# A minibinder on the helices of a sigma factor

The surface this binder covers is mostly helical, with leucines and aromatic side chains bordered by charged residues. It belongs to an ECF-subfamily RNA polymerase sigma-70 factor from an unclassified Aminobacter.

Target sequence: MEEIEDANLVLARNGDRSAFARLVEMHYEMFFRVAHRHLGNRADAEDVAQEVCVRLGRSIRTFRGECSLASWLYRLVINAACDHQRKAMRGRQLSEAVSAEHTISAGQNSDGDDEAADRLWEAVRMLPDKTRQAVVLVYSEGLSHLKAAEALECSETTVSWHIHDAKKKLRVLLAEPESATYAR

Starting binder, 71 residues: DELLKRIKAAAKRSLDEFIKLVEEYLAEEEDKAFAENLNKVVDEIAKNRKSKDAKIAIKLLIDILDDEDDE

Computed backbone of the complex, before any changes:
Amino acid sequence: MEEIEDANLVLARNGDRSAFARLVEMHYEMFFRVAHRHLGNRADAEDVAQEVCVRLGRSIRTFRGECSLASWLYRLVINAACDHQRKAMRGRQLSEAVSAEHTISAGQNSDGDDEAADRLWEAVRMLPDKTRQAVVLVYSEGLSHLKAAEALECSETTVSWHIHDAKKKLRVLLAEPESATYAR
Amino acid sequence: DELLKRIKAAAKRSLDEFIKLVEEYLAEEEDKAFAENLNKVVDEIAKNRKSKDAKIAIKLLIDILDDEDDE
């Protein structure tokens, strides 16, 4: 897999559209999964995954191997998800009447997830941005703290701090009634 | 402490045993809202036991239960 990924990367950087399509195919599920962990609904996650593909096509030629391809791809997904979230948060802050649209969307489960541990992931989405990003990479994506730090462009110690902080906050969030989780 | 060690071992070996031990652990939990909410998580893990989501949730759940003194 790593050898095939390396060959497709070289070809895609040189403009080979079939190799680019294979790279996208290899990673699209990850784009969607990471976006869904951040956003909490299927439609937004699909939009972000598509945006990642566009960004990848524009920037693949500028990737110089300063980090692993995987870390670079996680960064693209996280940045696209954060951009999407900030648009939603700005709209909510400008009008509380409009915030009902996001609350309804955020409160409804995606049809595809079947609520496997949905309460847990709703709590994760309430974490501060950097802490949530660390949790998603370490637990949902199974990265070591070192690899998550590479993707997040921070120290391994910073990731470990975020994970420790997340566990404490999750215990508090999980102790609250469901309506209290939305107040933040 | 001894029950948490058994929970960790069961997570690698038998989901049915993991579920039983976590429910036993939560029955003694003083924070009833925490116990109720986590039992709901455990129930969803049991319904979707073969999914990748369930396996990920198991790992995070164990670490939340075990966090207070392990760093």
């Amino acid at each position: 897999m790593e050898e095939i990924e390396d060959a497709n990367l070289v070809l895609a950087r040189n403009g080979d559209r079939s190799a680019f399509a294979r790279l996208v195919e290899m990673h699209y599920e990850m784009f969607f999964r990471v976006a869904h962990r951040h956003l909490g609904n299927r439609a937004d996650a699909e939009d972000v995954a598509q945006e990642v593909c566009v960004r990848l096509g524009r920037s693949i030629r500028t990737f110089r191997g300063e980090c692993s391809l995987a870390s670079w791809l996680y960064r693209l997904v996280i940045n696209a998800a954060c951009d999407h979230q900030r648009k939603a948060m700005r709209g909510r802050q400008l009008s509380e009447a409009v915030s009902a649209e996001h609350t309804i969307s955020a409160g409804q489960n995606s049809d595809g997830d079947d609520e496997a541990a949905d309460r847990l992931w709703e709590a994760v989405r309430m974490l501060p941005d950097k802490t949530r990003q660390a949790v998603v990479l370490v637990y949902s994506e199974g990265l070591s703290h070192l690899k998550a730090a590479e993707a997040l462009e921070c120290s391994e110690t910073t990731v470990s701090w975020h994970i420790h902080d997340a566990k404490k906050k999750l215990r508090v969030l999980l102790a609250e009634p469901e309506s209290a989780t939305y107040a933040r | 402490d001894e029950l948490l060690k058994r929970i960790k071992a069961a997570a690698k070996r038998s989901l049915d045993e993991f579920i039983k031990l976590v429910e036993e652990y939560l029955a003694e939990e003083e924070d009833k809202a925490f116990a109720e909410n986590l039992n709901k998580v455990v129930d969803e893990i049991a319904k979707n036991r073969k999914s990748k989501d369930a396996k990920i949730a198991i790992k995070l759940l164990i670490d939340i239960l075990d966090d207070e003194d392990d760093e």

All structures and binding outcomes here are computed, not measured. Each trial edits the parent, the best design so far. Residues numbered above 71 are the target's, and the rest are the binder's unless stated otherwise.

## Along binder helix 4

Problem 1. True or false: with I56A/D67S, the binder no longer binds as well as the parent.

Solution. False; it is predicted to bind better and becomes the parent. Ala56 keeps Ile56's contact with target Trp121 but leaves Ser140, while Ser67 rests against Lys167 as Asp67 did. Less bulk may ease the fit, though neither edit is isolated.

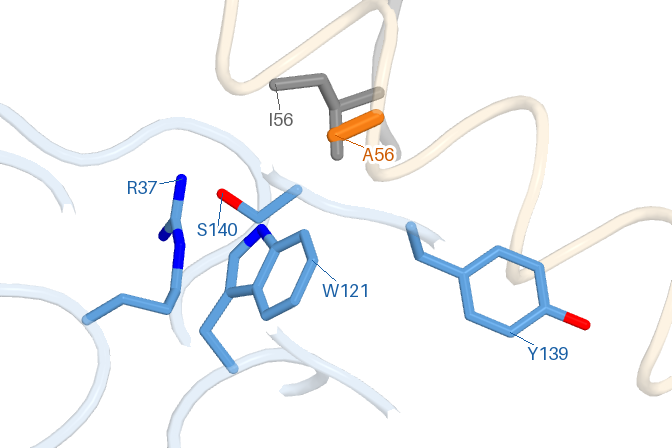
I56A near target Trp121 and Ser140, with the old side chain gray, the new one orange and target residues blue. In every panel, a dashed line is a polar contact in that particular model; the discussion ignores those that don't recur across predictions.

Problem 2. Would you expect I64T/S67A to destabilise the complex?

Solution. Yes, it is likely much less stable, and the parent stays. Position 64 still meets target Leu170, and 67 still meets Lys167. The contacts leave the loss unexplained, although smaller, polar threonine may cover a leucine poorly.

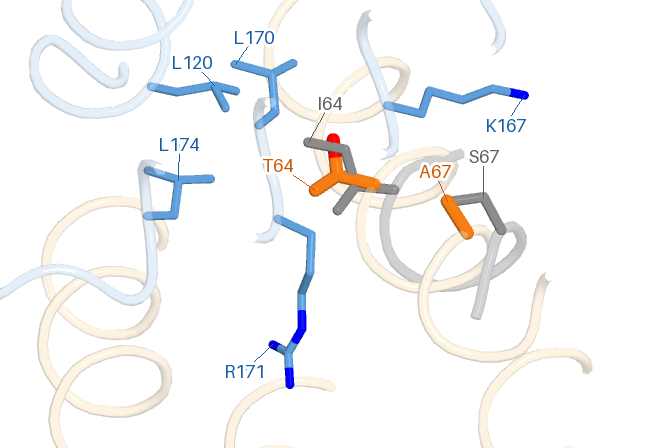
I64T/S67A with target Lys167 and Leu170.

Problem 3. Is it correct that D31Y/A56Q/L60F outperforms the parent?

Solution. Incorrect; it is predicted to underperform badly and is dropped. No reliable pose emerges. In the parent, loop residue Asp31 grazes target Ala175, Ala56 meets Trp121, and Leu60 nestles among Leu120, Trp121, Tyr139 and Leu170. Larger side chains could crowd these sites.

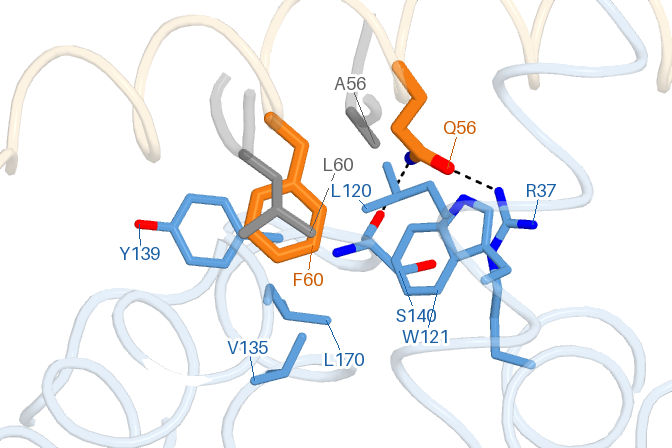
L60F/A56Q with target Leu120, Trp121, Tyr139 and Leu170.

## Binder helix 3 and the loop before it

Problem 4. Does L38R/K40G/E71D strengthen binding?

Solution. No, predicted binding is far weaker, and the parent stays. The model cannot place the variant with confidence. The edits put a charge where Leu38 met target Leu174 and remove Lys40's salt bridge to Glu178, and either could hurt. Terminal Glu71 had no stable contact.

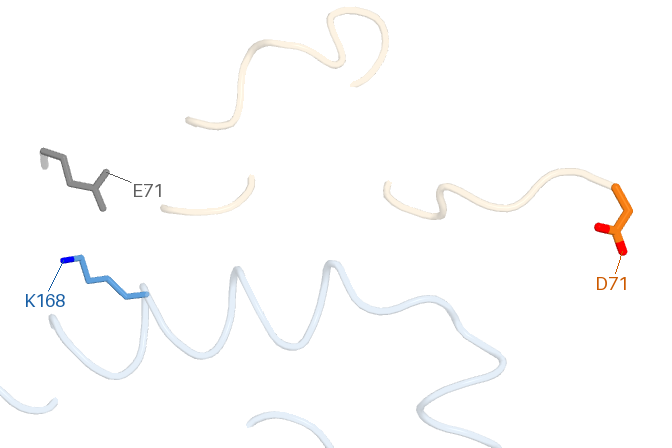
E71D near target Lys168, with the variant laid onto the earlier design's pose.

Problem 5. True or false: with D31Y/K40R, the binder no longer binds as well as the parent.

Solution. True; it is predicted to bind far less well and is discarded. Again the pose is uncertain. Arginine retains the charge that paired Lys40 with target Glu178, so suspicion falls on Tyr31, shared with trial 3 but never tried alone.

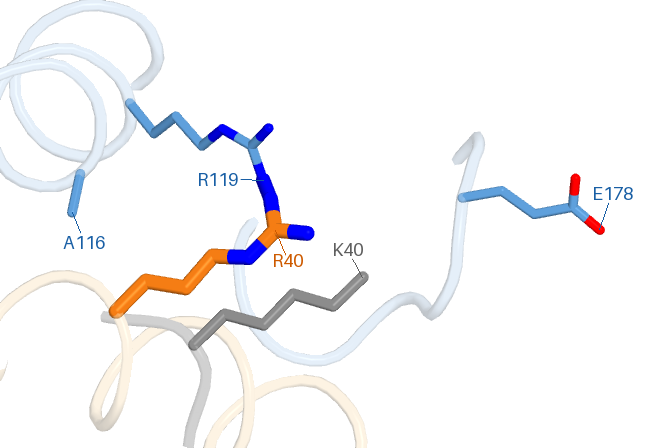
K40R with target Arg119 and Glu178.

Problem 6. Would you expect N37G/A57T to destabilise the complex?

Solution. No, it is likely stabilised, and both edits carry forward. Asn37 lay against target Arg119 and hydrogen-bonded to the backbone of Leu174 and Glu176, whereas Gly37 only brushes Leu174. On helix 4, Thr57 turns alanine's simple contact with Trp121 into a hydrogen bond. Ala33 also reaches Ala175, while Phe34 leaves it and Leu38 loosens from Leu174. The new bond or this resettling may account for the gain.

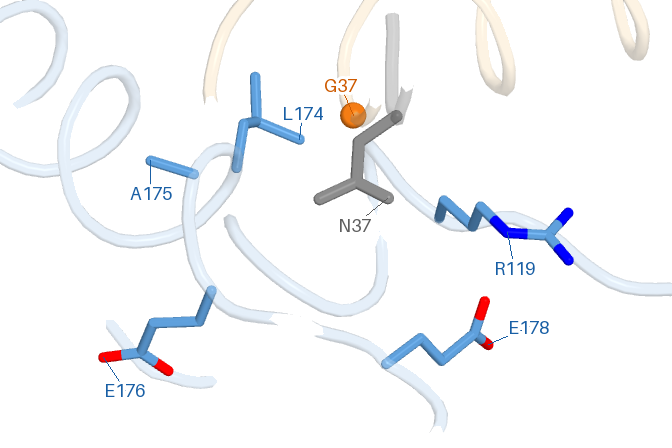
N37G with target Arg119, Leu174 and Glu176.

## Around the target's Leu120, Trp121 and Tyr139

Problem 7. Is it correct that A56L/D63M outperforms the parent?

Solution. Incorrect; it is predicted to underperform, so the parent stays. Leu56 presses on target Ser140, which alanine only skimmed. Met63 adds contact with Lys167 but loses aspartate's hydrogen bond to Tyr139, and Leu60 slips off Leu170. The extra contacts elsewhere apparently do not compensate.

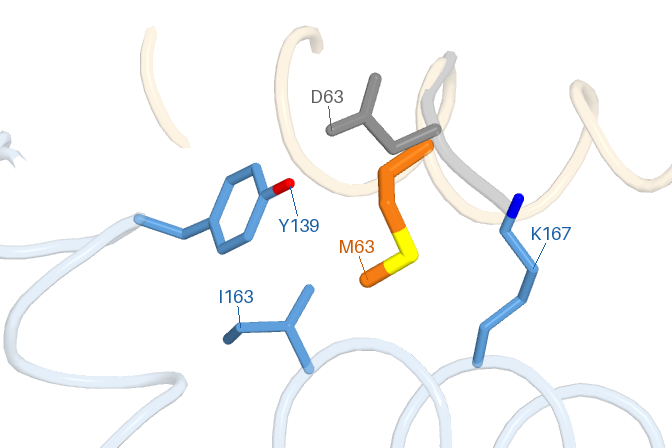
D63M with target Tyr139 and Lys167.

Problem 8. Does E23R/L61T/E68A strengthen binding?

Solution. Yes, predicted binding strengthens, and this is the new parent. Position 23, on helix 2, makes no lasting target contact before or after. Positions 61 and 68 still just graze Leu120 and Arg171, respectively. The contacts do not explain the gain, though the binder's reduced negative charge might contribute.

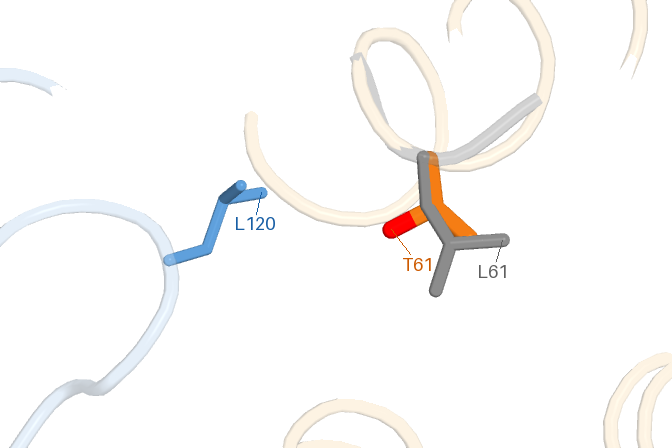
L61T beside target Leu120.

Problem 9. True or false: with V41N/L60G/E71G, the binder no longer binds as well as the parent.

Solution. True; predicted binding is far poorer, and the edits are dropped. No dependable pose remains. Val41 covered target Arg119 and Leu120, Leu60 filled the hydrophobic centre, and Glu71 paired with Lys168. Stripping out that nonpolar packing is a plausible cause.

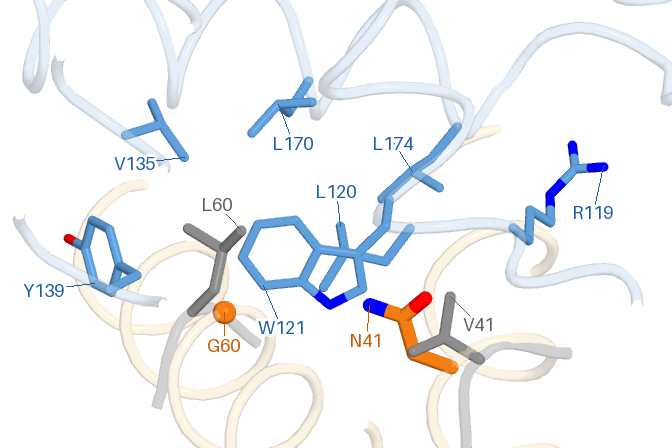
L60G/V41N near target Leu120, Trp121 and Tyr139, with the variant laid onto the earlier design's pose.

Problem 10. Would you expect A56S/T57V/E71Q to destabilise the complex?

Solution. No, stability likely stays about the same, and the parent is kept. Ser56 exchanges contact with target Trp121 for a hydrogen bond to Tyr139's backbone. Val57 gives up its hydrogen bond to Trp121 but lies against both it and Leu120. Gln71 loses the Lys168 salt bridge. Gains and losses may cancel.

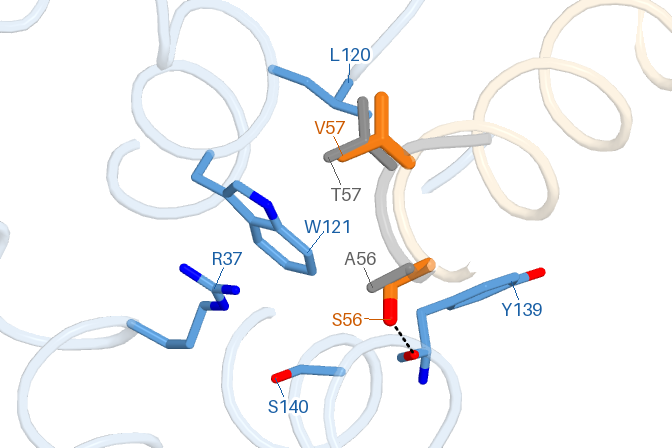
T57V/A56S with target Leu120, Trp121 and Tyr139.

## From the rim to the target's Arg171 and Leu174

Problem 11. Is it correct that A33W/E44Y/E71D outperforms the parent?

Solution. Incorrect; it is predicted to underperform and is set aside. Trp33 extends from target Ala175 to Pro177, Tyr44 covers Ala117 and Asp118 where glutamate hardly reached, and Asp71 keeps the Lys168 salt bridge. Asp53 loses packing against target Arg37. More aromatic contact at the rim does not ensure a better fit.

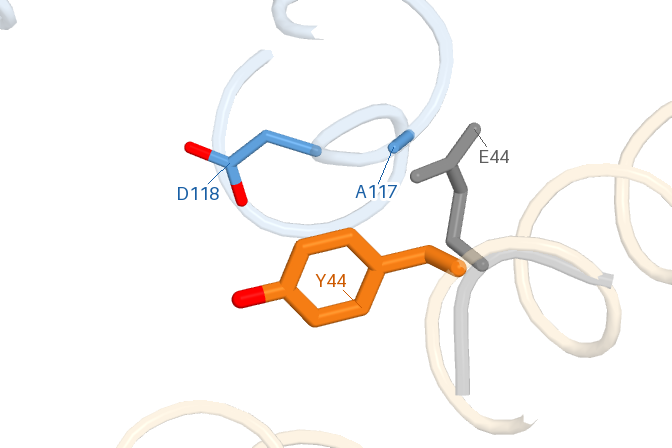
E44Y with target Ala117 and Asp118.

Problem 12. Does F34M/K59L strengthen binding?

Solution. No, predicted binding is much weaker, and the parent stays. Phe34 rested on target Arg171 and Leu174, but Met34 holds no contact. Leu59 scarcely reaches Tyr139, which lysine lay against. The binder shifts and Val41 leaves Leu120, suggesting that one or both original residues hold it in position.

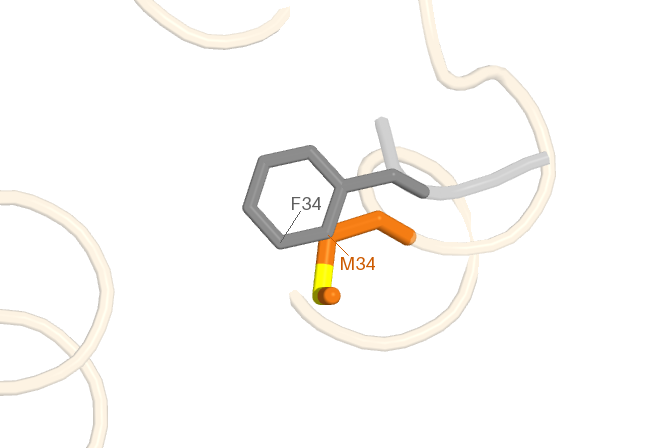
F34M, with the old binder laid onto the new pose and no target residue close enough to draw.

Problem 13. True or false: with A33G/K52P/K55P, the binder no longer binds as well as the parent.

Solution. False; it is predicted to bind about as well, and the parent is kept. Gly33 loosens the contact with target Ala175, and Pro52 loses lysine's salt bridge to target Glu29. Position 55 stays clear of the target. The prolines may be tolerated because they sit in a loop and at the start of helix 4.

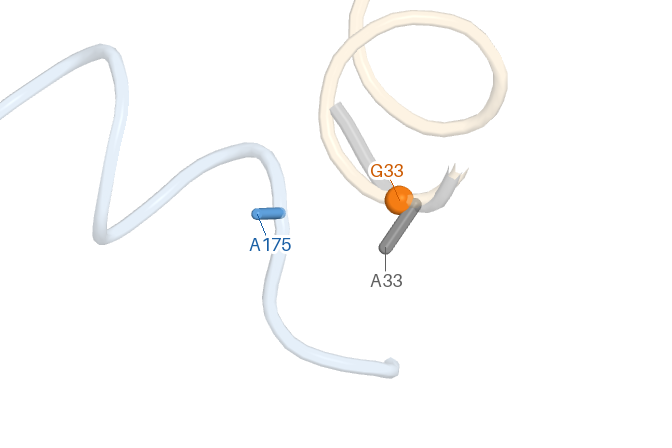
A33G beside target Ala175.

Problem 14. Would you expect E29K/K59S/I64M to destabilise the complex?

Solution. Yes, it is likely destabilised, so the parent stays. Reversing the charge of binder Glu29 breaks its salt bridge to target Arg171, although Asp31 picks one up. Ser59 largely lets go of Tyr139. Met64 reaches beyond Leu170 to Lys167 and Leu174, while Ser67 leaves Lys167. Methionine's wider reach seems not to offset the losses.

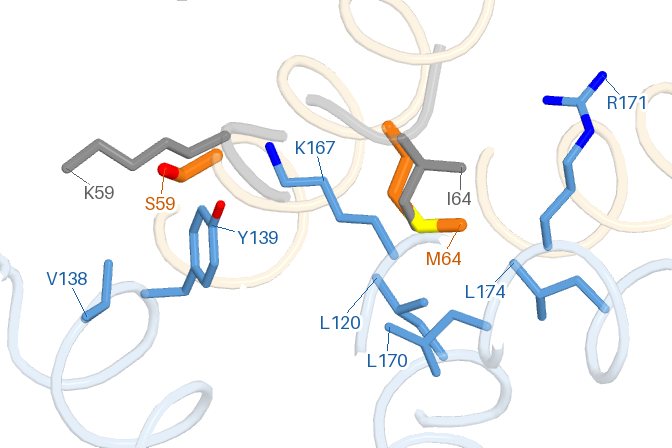
I64M/K59S with target Tyr139, Lys167, Leu170 and Leu174.

## The interface edges and the binder's tail

Problem 15. Is it correct that E36A/E71Q outperforms the parent?

Solution. Incorrect; predicted performance is on par, and the parent is kept. Position 36 on helix 3 has no steady partner either way. Neutral Gln71 loses the salt bridge to target Lys168, which probably contributes little from a chain end.

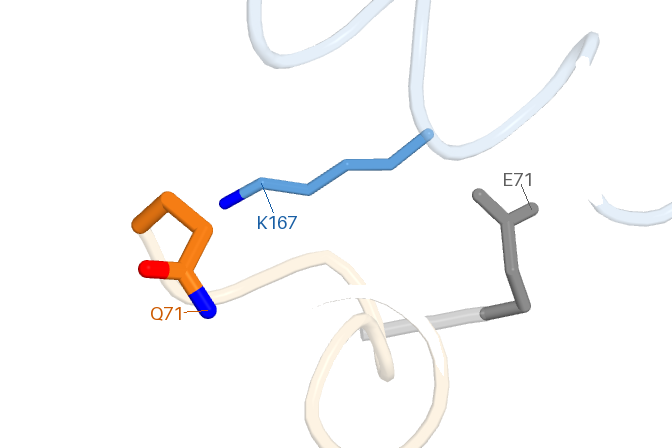
E71Q near target Lys167, with the old binder laid onto the new pose.

Problem 16. Does K47R/D53S strengthen binding?

Solution. No, predicted binding stays about the same, so the parent remains. Position 47 on helix 3 stays off the target. Ser53 only brushes target Arg37, losing aspartate's packing and salt bridge. Water may compete with this ion pair, limiting its value.

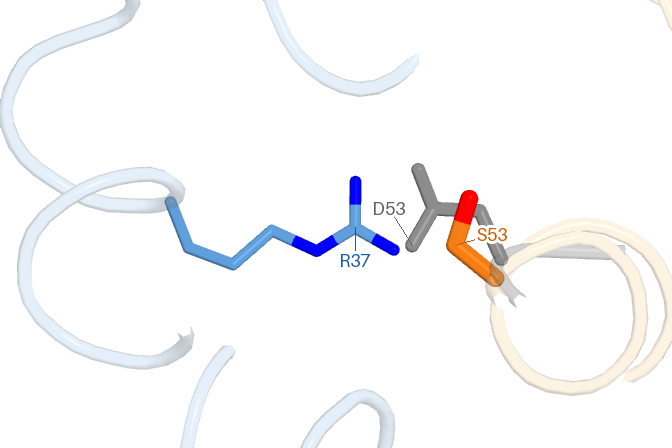
D53S beside target Arg37.

Problem 17. True or false: with L38N/S67D, the binder no longer binds as well as the parent.

Solution. True; it is predicted to bind far less well and is discarded. Its placement is uncertain. Leu38 only grazed target Leu174, and Ser67 lay against Lys167. The starting design docked with Asp67, whereas both polar replacements of Leu38 accompany a lost pose. That leucine may support the binder's own fold.

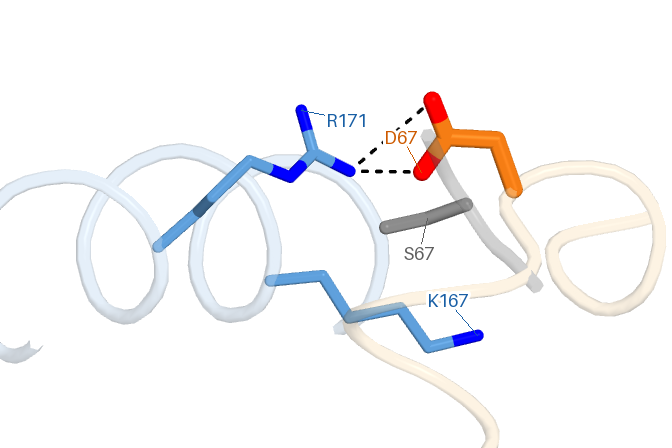
S67D with target Lys167 and Arg171.

Problem 18. Would you expect D53S/E71Q to destabilise the complex?

Solution. No, stability is likely about unchanged, and the parent stays. Ser53 and Gln71 give up the salt bridges to target Arg37 and Lys168, making only glancing contact with Arg37 and Arg171. Both ion pairs appear dispensable, even together.

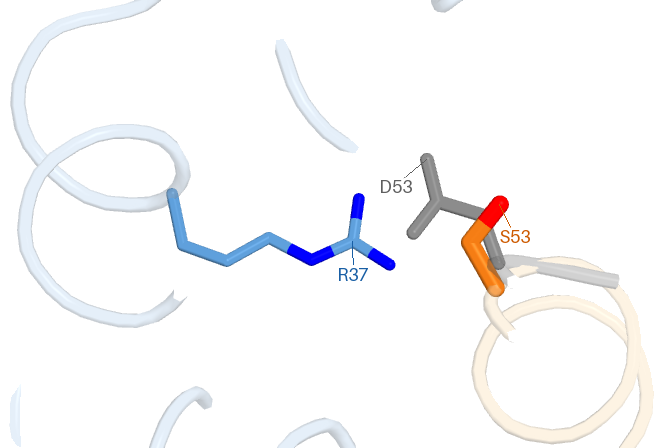
D53S next to target Arg37.

## What this target wants from a binder

The best design comes from trial 8 and carries E23R/N37G/I56A/A57T/L61T/D67S/E68A. It is predicted to bind far better than the start, with a confidently modelled interface.

Final sequence: DELLKRIKAAAKRSLDEFIKLVREYLAEEEDKAFAEGLNKVVDEIAKNRKSKDAKATIKLTIDILDSADDE

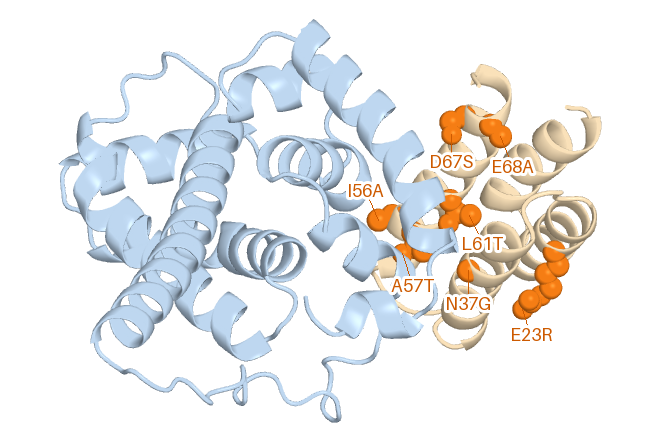
The final complex, with the target pale blue, the binder pale orange and side chains that differ from the start as orange spheres.

Every trial combines edits, so preferences at single positions are inferences. The predictions favor a hydrophobic centre, with binder Leu60 among target Leu120, Trp121, Tyr139 and Leu170. Around it, Val41 covers Leu120, Ile64 meets Leu170, and Phe34 rests on Arg171 and Leu174, with Leu38 kept nonpolar nearby.

Beside Trp121, they favor a small residue at 56 and threonine or valine at 57. Tyr139 appears best served by Lys59's long side chain and Asp63's hydrogen bond. Glycine at 37, serine at 67 and binder Glu29 opposite Arg171 are worth keeping, while the salt bridges from 52, 53 and 71 seem optional.

The predictions weigh against bulk at 56, a much smaller or larger residue at 60, polar replacements at 38, 41 or 64, and large aromatics at rim positions 31, 33 and 44.